Interviewer: The target is a bacterial DUF4258 domain-containing protein: MKEIVQDQYGNTVYLTDERWAHIVKRHALLKDRKSDVLKTVRAGKRRQDAAHLDTFSYLKAFANLPFGYTHIKAIVIFREKDGKPNNFVMTAYPTTKR

The starting minibinder is: VRKLSRRERRRLRRRVRENFGSEQVRAPLAVAARAGGRAGVRAFLASPQFRELRRGIADDFRLRLKYLFSDETPQ

Modelled complex:
């Protein structure tokens, strides 16, 4: 089972139930915010990681995050499988702007 | 699978480590400092909340390295 979203550049990105379970286990503040994580990929500011060029972050502001957090960041790995795009959410977490 | 030299792998691991985690800690530290100064910061650093945050940061770092050095995808 997986959720599928498209970012602002037309890239298809998926979030598996397995990955979501790990996100919730390690970042419990996101437990009820799966839709916000998906919105972060859909509408957030995308940035390529300088250390690993297949890794991109998406950053979007949200209201009502606790502990002084203001944003959610989603980390997406861009890959290929059998010649097709295979882009997945690796993790997500609450944060502030850069 | 991309071929990376041992030197290149070491450089990438270091760069990932240097840039990871601080943004997730900064905000709750600032809240703790505003609420209780040095004592507030000490209490936060000793809290279960910070312990869980550190674990999540460490696990995300491990995952980043896993995908950096392999072609694995989630199931």
């Amino acid at each position: 089972m997986k959720e599928i979203v498209q970012d602002q550049y037309g890239n298809t990105v998926y979030l598996t139930d397995e990955r979501w379970a790990h996100i919730v286990k390690r970042h419990a503040l996101l437990k009820d915010r799966k839709s916000d994580v998906l919105k972060t990929v859909r509408a957030g500011k995308r940035r390529q990681d300088a250390a690993h060029l297949d890794t991109f972050s998406y950053l979007k502001a949200f209201a009502n995050l606790p502990f002084g957090y203001t944003h959610i960041k989603a980390i997406v790995i861009f890959r290929e499988k059998d010649g097709k795009p295979n882009n997945f959410v690796m993790t997500a977490y609450p944060t502030t702007k850069r | 699978v991309r071929k990376l030299s041992r030197r290149e792998r070491r450089r990438l691991r270091r760069r990932v480590r240097e840039n990871f985690g601080s943004e997730q800690v900064r905000a709750p530290l600032a809240v703790a400092a505003r609420a209780g100064g040095r004592a507030g910061v000490r209490a936060f650093l000793a809290s279960p909340q910070f312990r869980e945050l550190r674990r999540g940061i460490a696990d995300d770092f491990r995952l980043r390295l896993k995908y950096l050095f392999s072609d694995e995808t989630p199931q």

Designer: All structures and mutation effects here are predicted, not measured.

Interviewer: What are R2I, V16M and S70V together likely to do to binding?

Designer: Likely nothing, so the starting design remains our template. I2 gains contact with target H52, while M16 makes no lasting contact. V70 still hydrogen-bonds to target R79 through its backbone, which needs no serine hydroxyl.

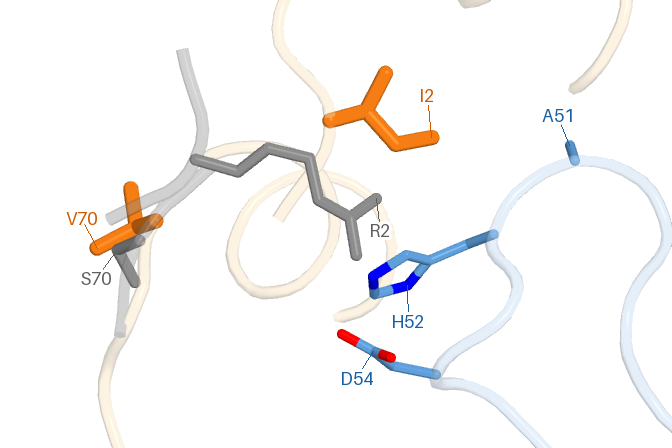
S70V and R2I near target A51, H52 and D54, with old side chains gray, new ones orange and target residues blue. Dashes in these pictures mark polar contacts in a single prediction; the discussion ignores those that don't recur across predictions.

Interviewer: L12G, D60E and L68G would impair recognition of the target. True?

Designer: True, severely so in the prediction. The glycines give up most packing against target A51 and H52, and may loosen their helices. E60 keeps the hydrogen bonds to target H27 and T91 and adds a salt bridge to target R26, but its own effect can't be separated.

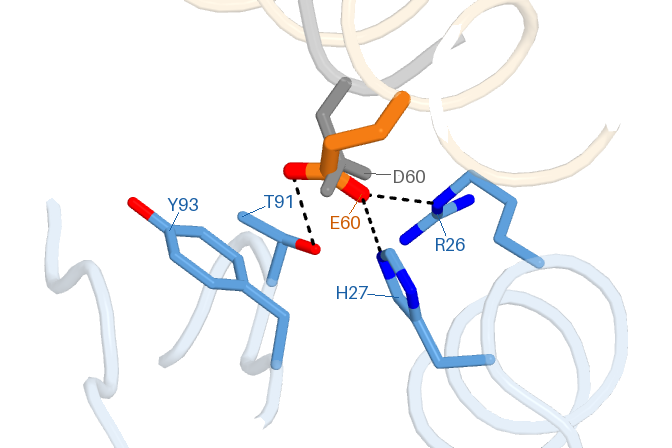
D60E with target R26, H27, T91 and Y93.

Interviewer: Is the P28I, Q75D mutant predicted to improve on the template?

Designer: No, it's a large step backward, with no reliable placement on the target. P28 rests against target Y69 in the template, whereas Q75 only grazes target T16, so losing the proline is the likelier cause.

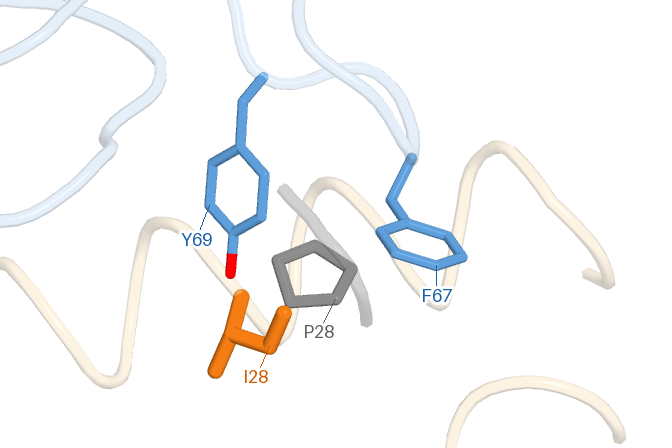
P28I beside target F67 and Y69.

Interviewer: Do E52K, Y67F and L68V push affinity up or down?

Designer: Neither, the prediction suggests. F67 keeps tyrosine's contacts with target I77, F88 and M90, so the hydroxyl looks dispensable on this hydrophobic patch. V68 still reaches target H52, and position 52 of the binder stays peripheral.

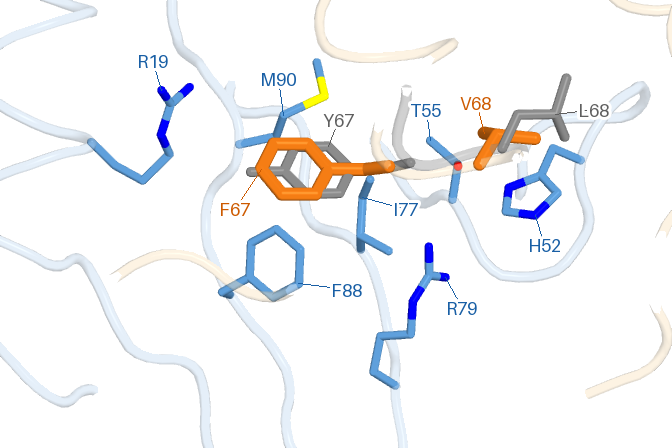
Y67F and L68V with target H52, I77, R79, F88 and M90.

Interviewer: What are L12I, Q24I and D71L likely to do to binding?

Designer: Likely diminish it. I12 has less contact with target A51, while I24 keeps the contacts with target Y69 and Y93, and L71 stays marginal. Beta-branched isoleucines may suit the helix less well, though neither is isolated.

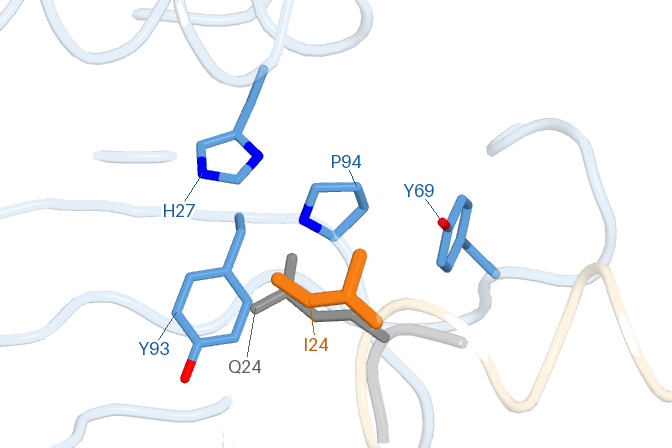
Q24I with target H27, Y69, Y93 and P94.

Interviewer: D60H alone would impair recognition. True?

Designer: True. The predicted loss is large, and the binder's placement becomes uncertain. D60 hydrogen-bonds to target H27 and T91, and a bulkier, mostly neutral ring probably can't reproduce that small carboxylate's fit.

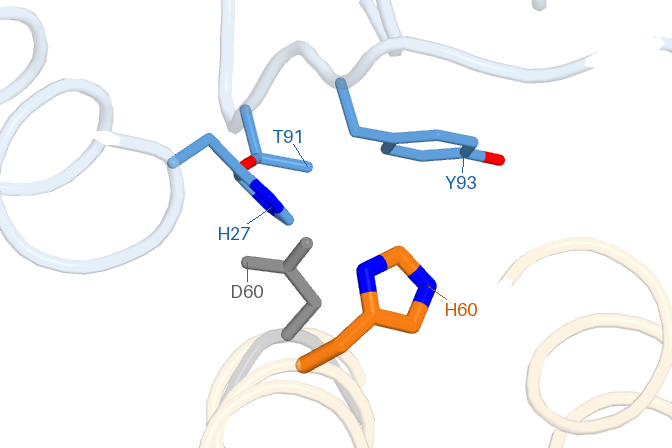
D60H with target H27, T91 and Y93.

Interviewer: Is D59G with L63T predicted to be an improvement?

Designer: Yes, and this mutant becomes the template. Position 59 trades its salt bridge with target R26 for a backbone hydrogen bond. T63 keeps leucine's contact with target M90 and hydrogen-bonds to that same arginine, which now also pairs with binder D60. Together, the smaller residues may accommodate the arginine better.

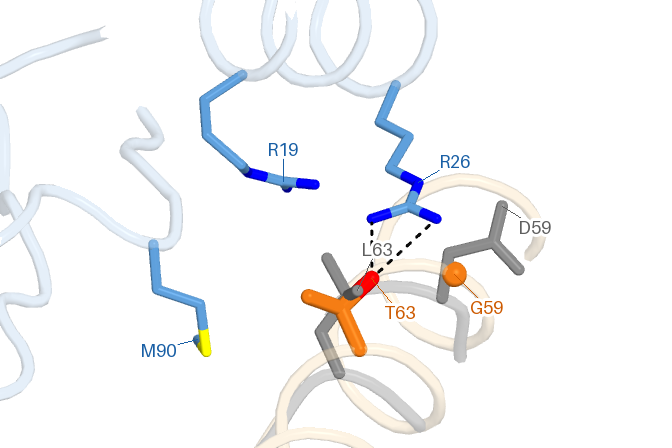
L63T and D59G with target R19, R26 and M90.

Interviewer: Which way do R15Y and T73G move affinity?

Designer: Down, as modelled. Y15 loses arginine's packing against target A51, and G73 has no side chain to lay against target F88. Binder E23 also loses its bonds to target K73 and Y93. Either mutation could be responsible.

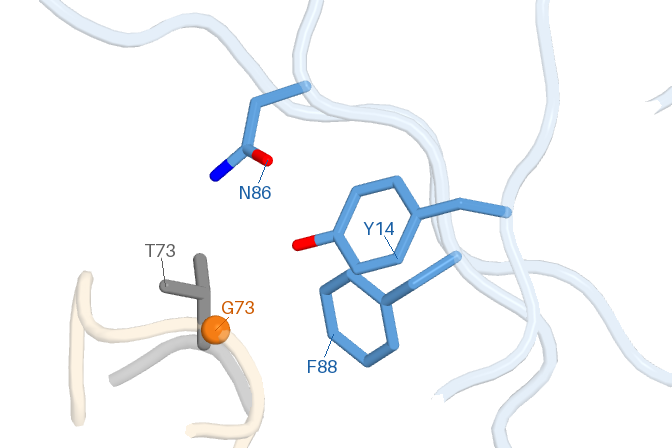
T73G near target Y14, N86 and F88.

Interviewer: What should we expect R2K and R64M to do to binding?

Designer: Little is expected, and the template stays. K2 makes no lasting contact. M64 gives up the salt bridge to target D49 but still lies against target M90, suggesting that nonpolar contact suffices here.

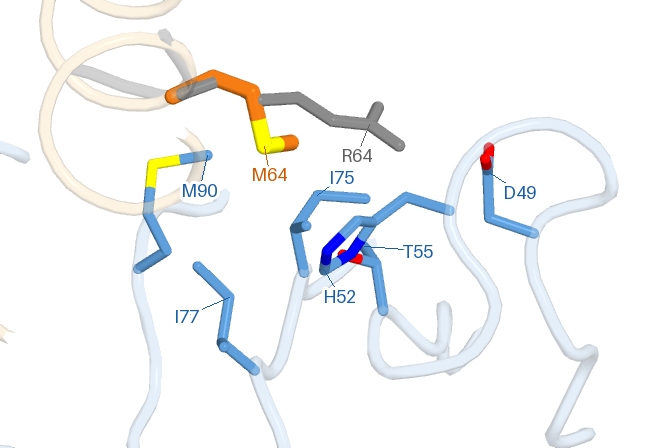
R64M with target D49, I75, I77 and M90.

Interviewer: L12K with E23F would impair recognition. True?

Designer: Not true; predicted recognition holds steady, and neither is kept. F23 exchanges glutamate's bonds to target K73, Y93 and T95 for packing against target R98, while K12 reaches target H52. The gains may offset the losses.

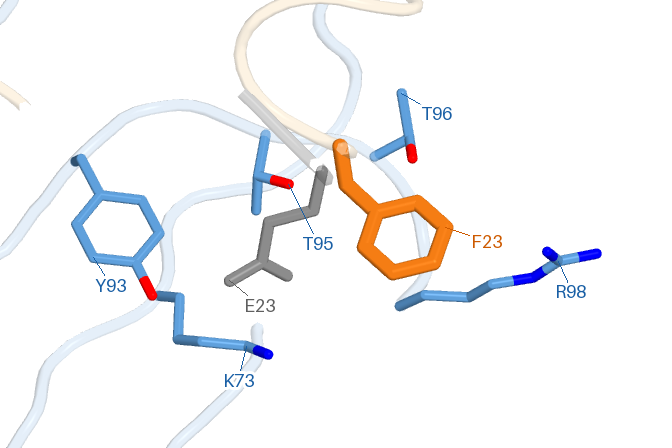
E23F with target K73, Y93, T95 and R98.

Interviewer: Is the E23S, R64Y mutant predicted to beat the template?

Designer: No, it's roughly equal and isn't adopted. S23 retains only a hydrogen bond to target T95. Y64 loses the salt bridge but hydrogen-bonds to target T55 and covers target I77 and M90, perhaps compensating.

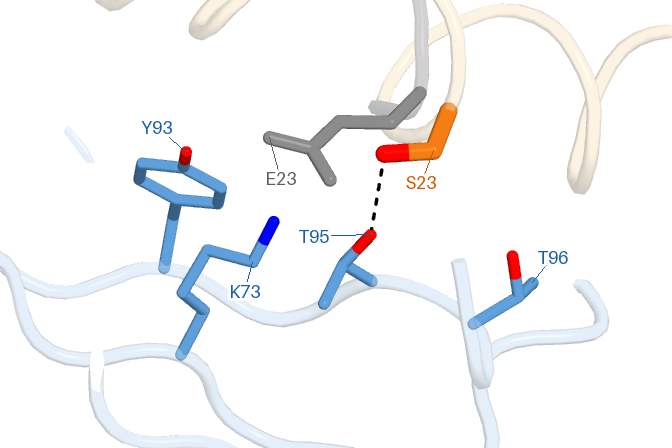
E23S with target K73, Y93, T95 and T96.

Interviewer: Does G56E push affinity up or down?

Designer: Down, in the prediction. G56 just brushes target R26 and H27. Glutamate presses against that arginine without forming a salt bridge, so space may matter more here than opposite charge.

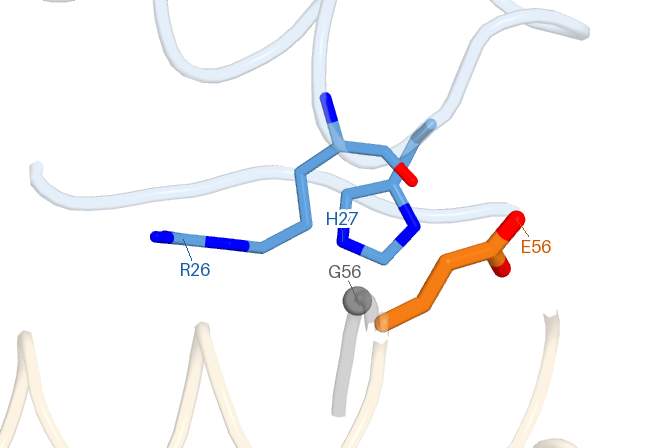
G56E beside target R26 and H27.

Interviewer: What are R15F and Q24R likely to do to binding?

Designer: They're predicted to diminish it greatly. F15 loses contact with target A51, and binder E23 loses its bonds to target K73 and Y93, echoing the R15Y mutant. R24 keeps glutamine's contacts, so these don't explain the larger drop.

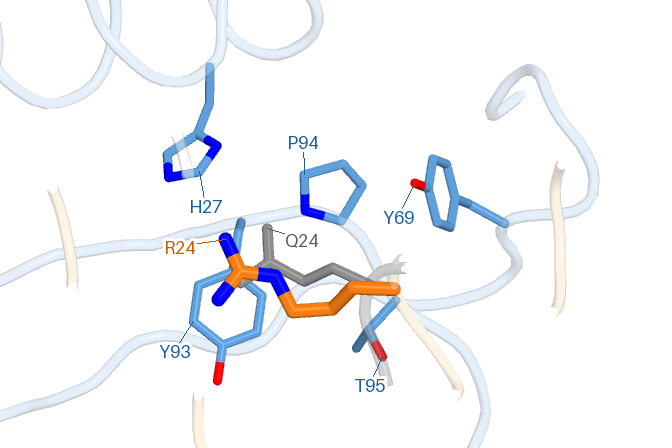
Q24R with target Y69, Y93, P94 and T95.

Interviewer: F20L, E23D and R64M would impair recognition. True?

Designer: Not true; predicted recognition improves, and all three enter the template. L20 settles against target Y93, where phenylalanine has no lasting contact. D23 moves the salt bridge from target K73 to R98, and M64 keeps contact with target M90. R64M looks neutral alongside R2K, which tentatively points to the other two.

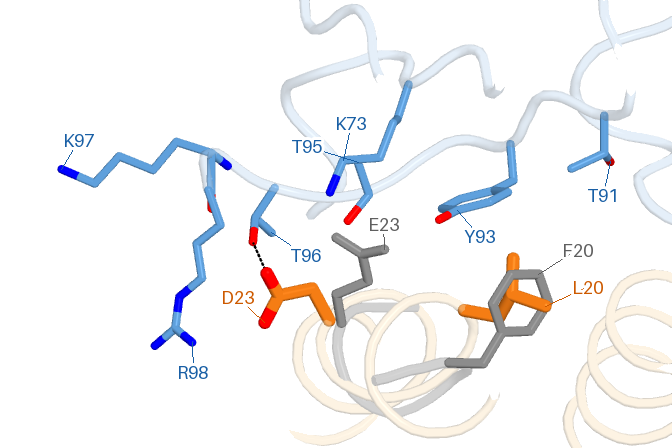
E23D and F20L with target K73, Y93, T95 and R98.

Interviewer: Is S70D with Q75R predicted to improve on that template?

Designer: No, it's a step backward. D70 loses the backbone hydrogen bond to target R79, although binder D71 gains a salt bridge there. Position 75 stays marginal, making the lost bond the more plausible cause.

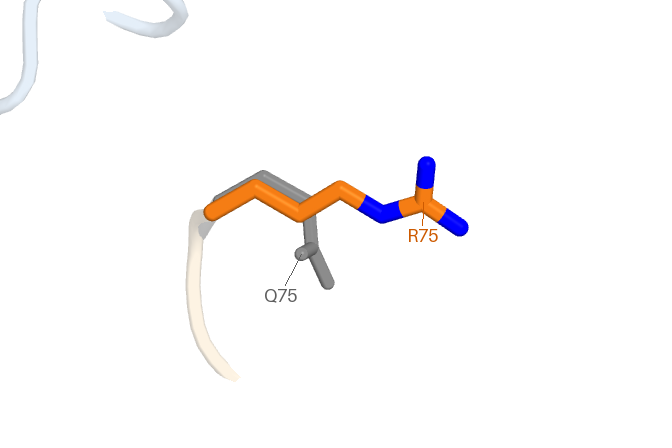
Q75R, with no target residue close enough to draw.

Interviewer: Do L20V and E72A raise or lower affinity?

Designer: They lower predicted affinity. The shorter V20 scarcely reaches target Y93, while A72 preserves the backbone bond to target R79. That suggests leucine's reach matters.

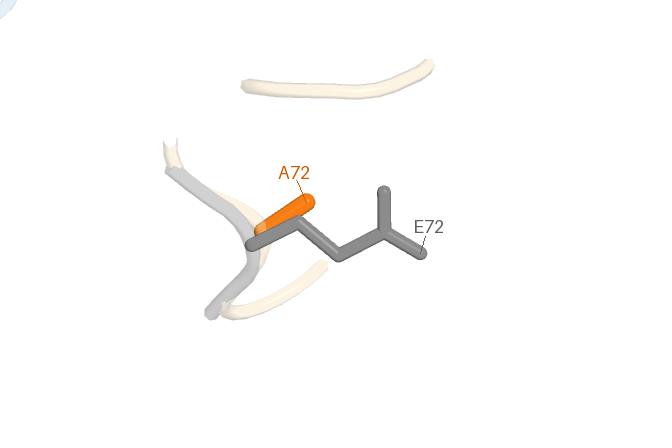
E72A, with no target residue near enough to show.

Interviewer: How are L20M, V31A and L68S likely to affect binding?

Designer: They're expected to weaken it. M20 only skims target Y93, and small, polar S68 loses leucine's packing against target H52. Position 31 has little contact either way. Both lost leucines may contribute.

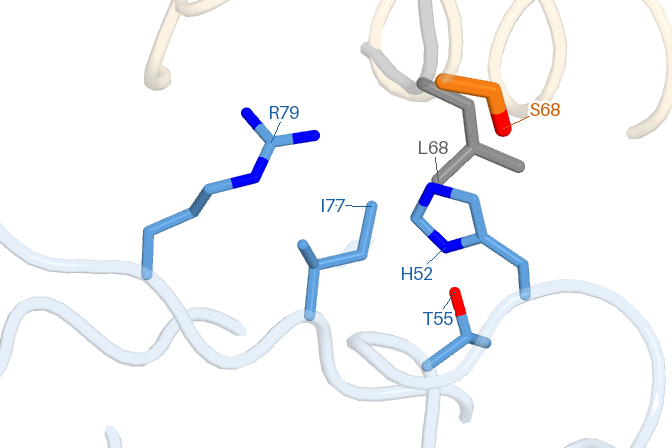
L68S with target H52, T55, I77 and R79.

Interviewer: S22R would impair recognition. True?

Designer: Not true; recognition is predicted to improve, and R22 joins the template. Neither residue makes steady contact with the target, so the benefit may be indirect. Binder R15 gains a salt bridge to target D49, and binder D23 bonds to target K73 and Y93, though a few other contacts disappear.

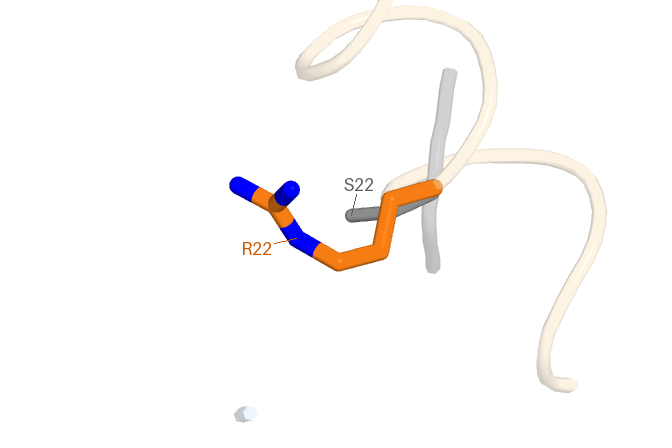
S22R, with no target residue within drawing range.

Interviewer: Is the M64W, S70Q, D71W mutant predicted to be an improvement?

Designer: No, it's a large step backward. Position 64 exchanges contact with target I75 for T55 and M90, Q70 loses the backbone bond to target R79, and W71 stays peripheral. Binder R15 also loses its salt bridge. Tryptophan's bulk or a disturbed tail could be responsible.

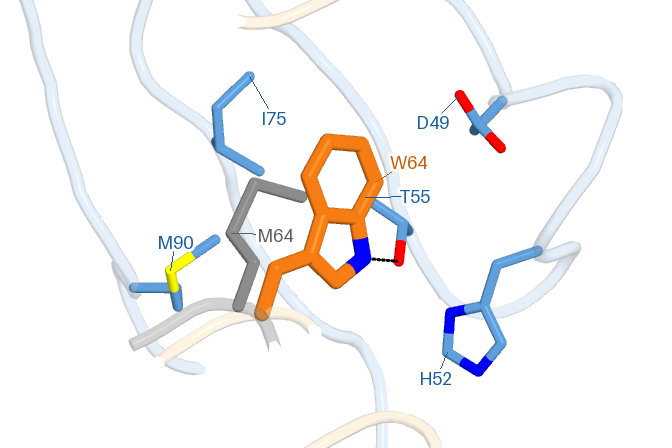
M64W with target D49, H52, T55, I75 and M90.

Interviewer: Which design comes out best overall?

Designer: The one carrying F20L, S22R, E23D, D59G, L63T and R64M. It is predicted to be far better than the start, with a confidently modelled interface: VRKLSRRERRRLRRRVRENLGRDQVRAPLAVAARAGGRAGVRAFLASPQFRELRRGIAGDFRTMLKYLFSDETPQ

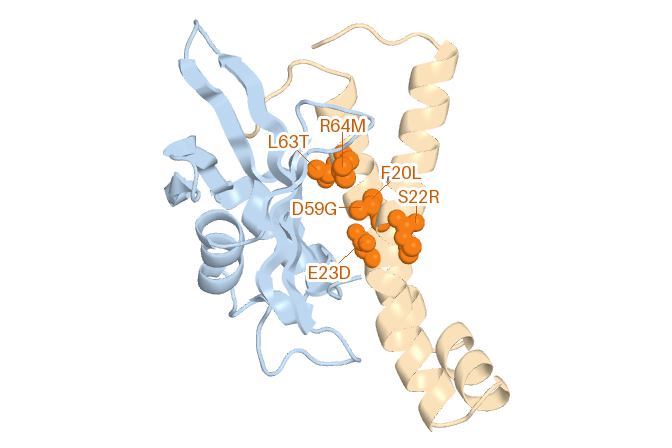
The final complex, with the target pale blue, the binder pale orange and side chains that differ from the start as orange spheres.

Interviewer: What does this target want from a binder?

Designer: On the binder's third helix, the predictions favor aspartate at 60, bonding to target H27 and T91. Around target R26, they favor glycine at 56 and the pairing of glycine at 59 with threonine at 63. Nonpolar packing comes from methionine at 64, an aromatic ring at 67 against target F88 and M90, and leucine or valine at 68 against target H52.

On the first helix, they favor leucine at 20 and glutamine at 24 against target Y93, proline at 28 against target Y69, and arginines at 15 and 22. Position 23 tolerates variety, with aspartate in the best design. In the tail, they favor keeping the backbone bonds from 70 and 72 to target R79, with binder T73 and P74 against target F88.

The clearest things to avoid are histidine at 60 and glutamate at 56, each unfavorable alone. Aromatics at 15, replacements for L20, Q24 or P28, glycine or serine at 68, tryptophan at 64, and aspartate or glutamine at 70 also appear in poorer predictions, though always alongside other mutations.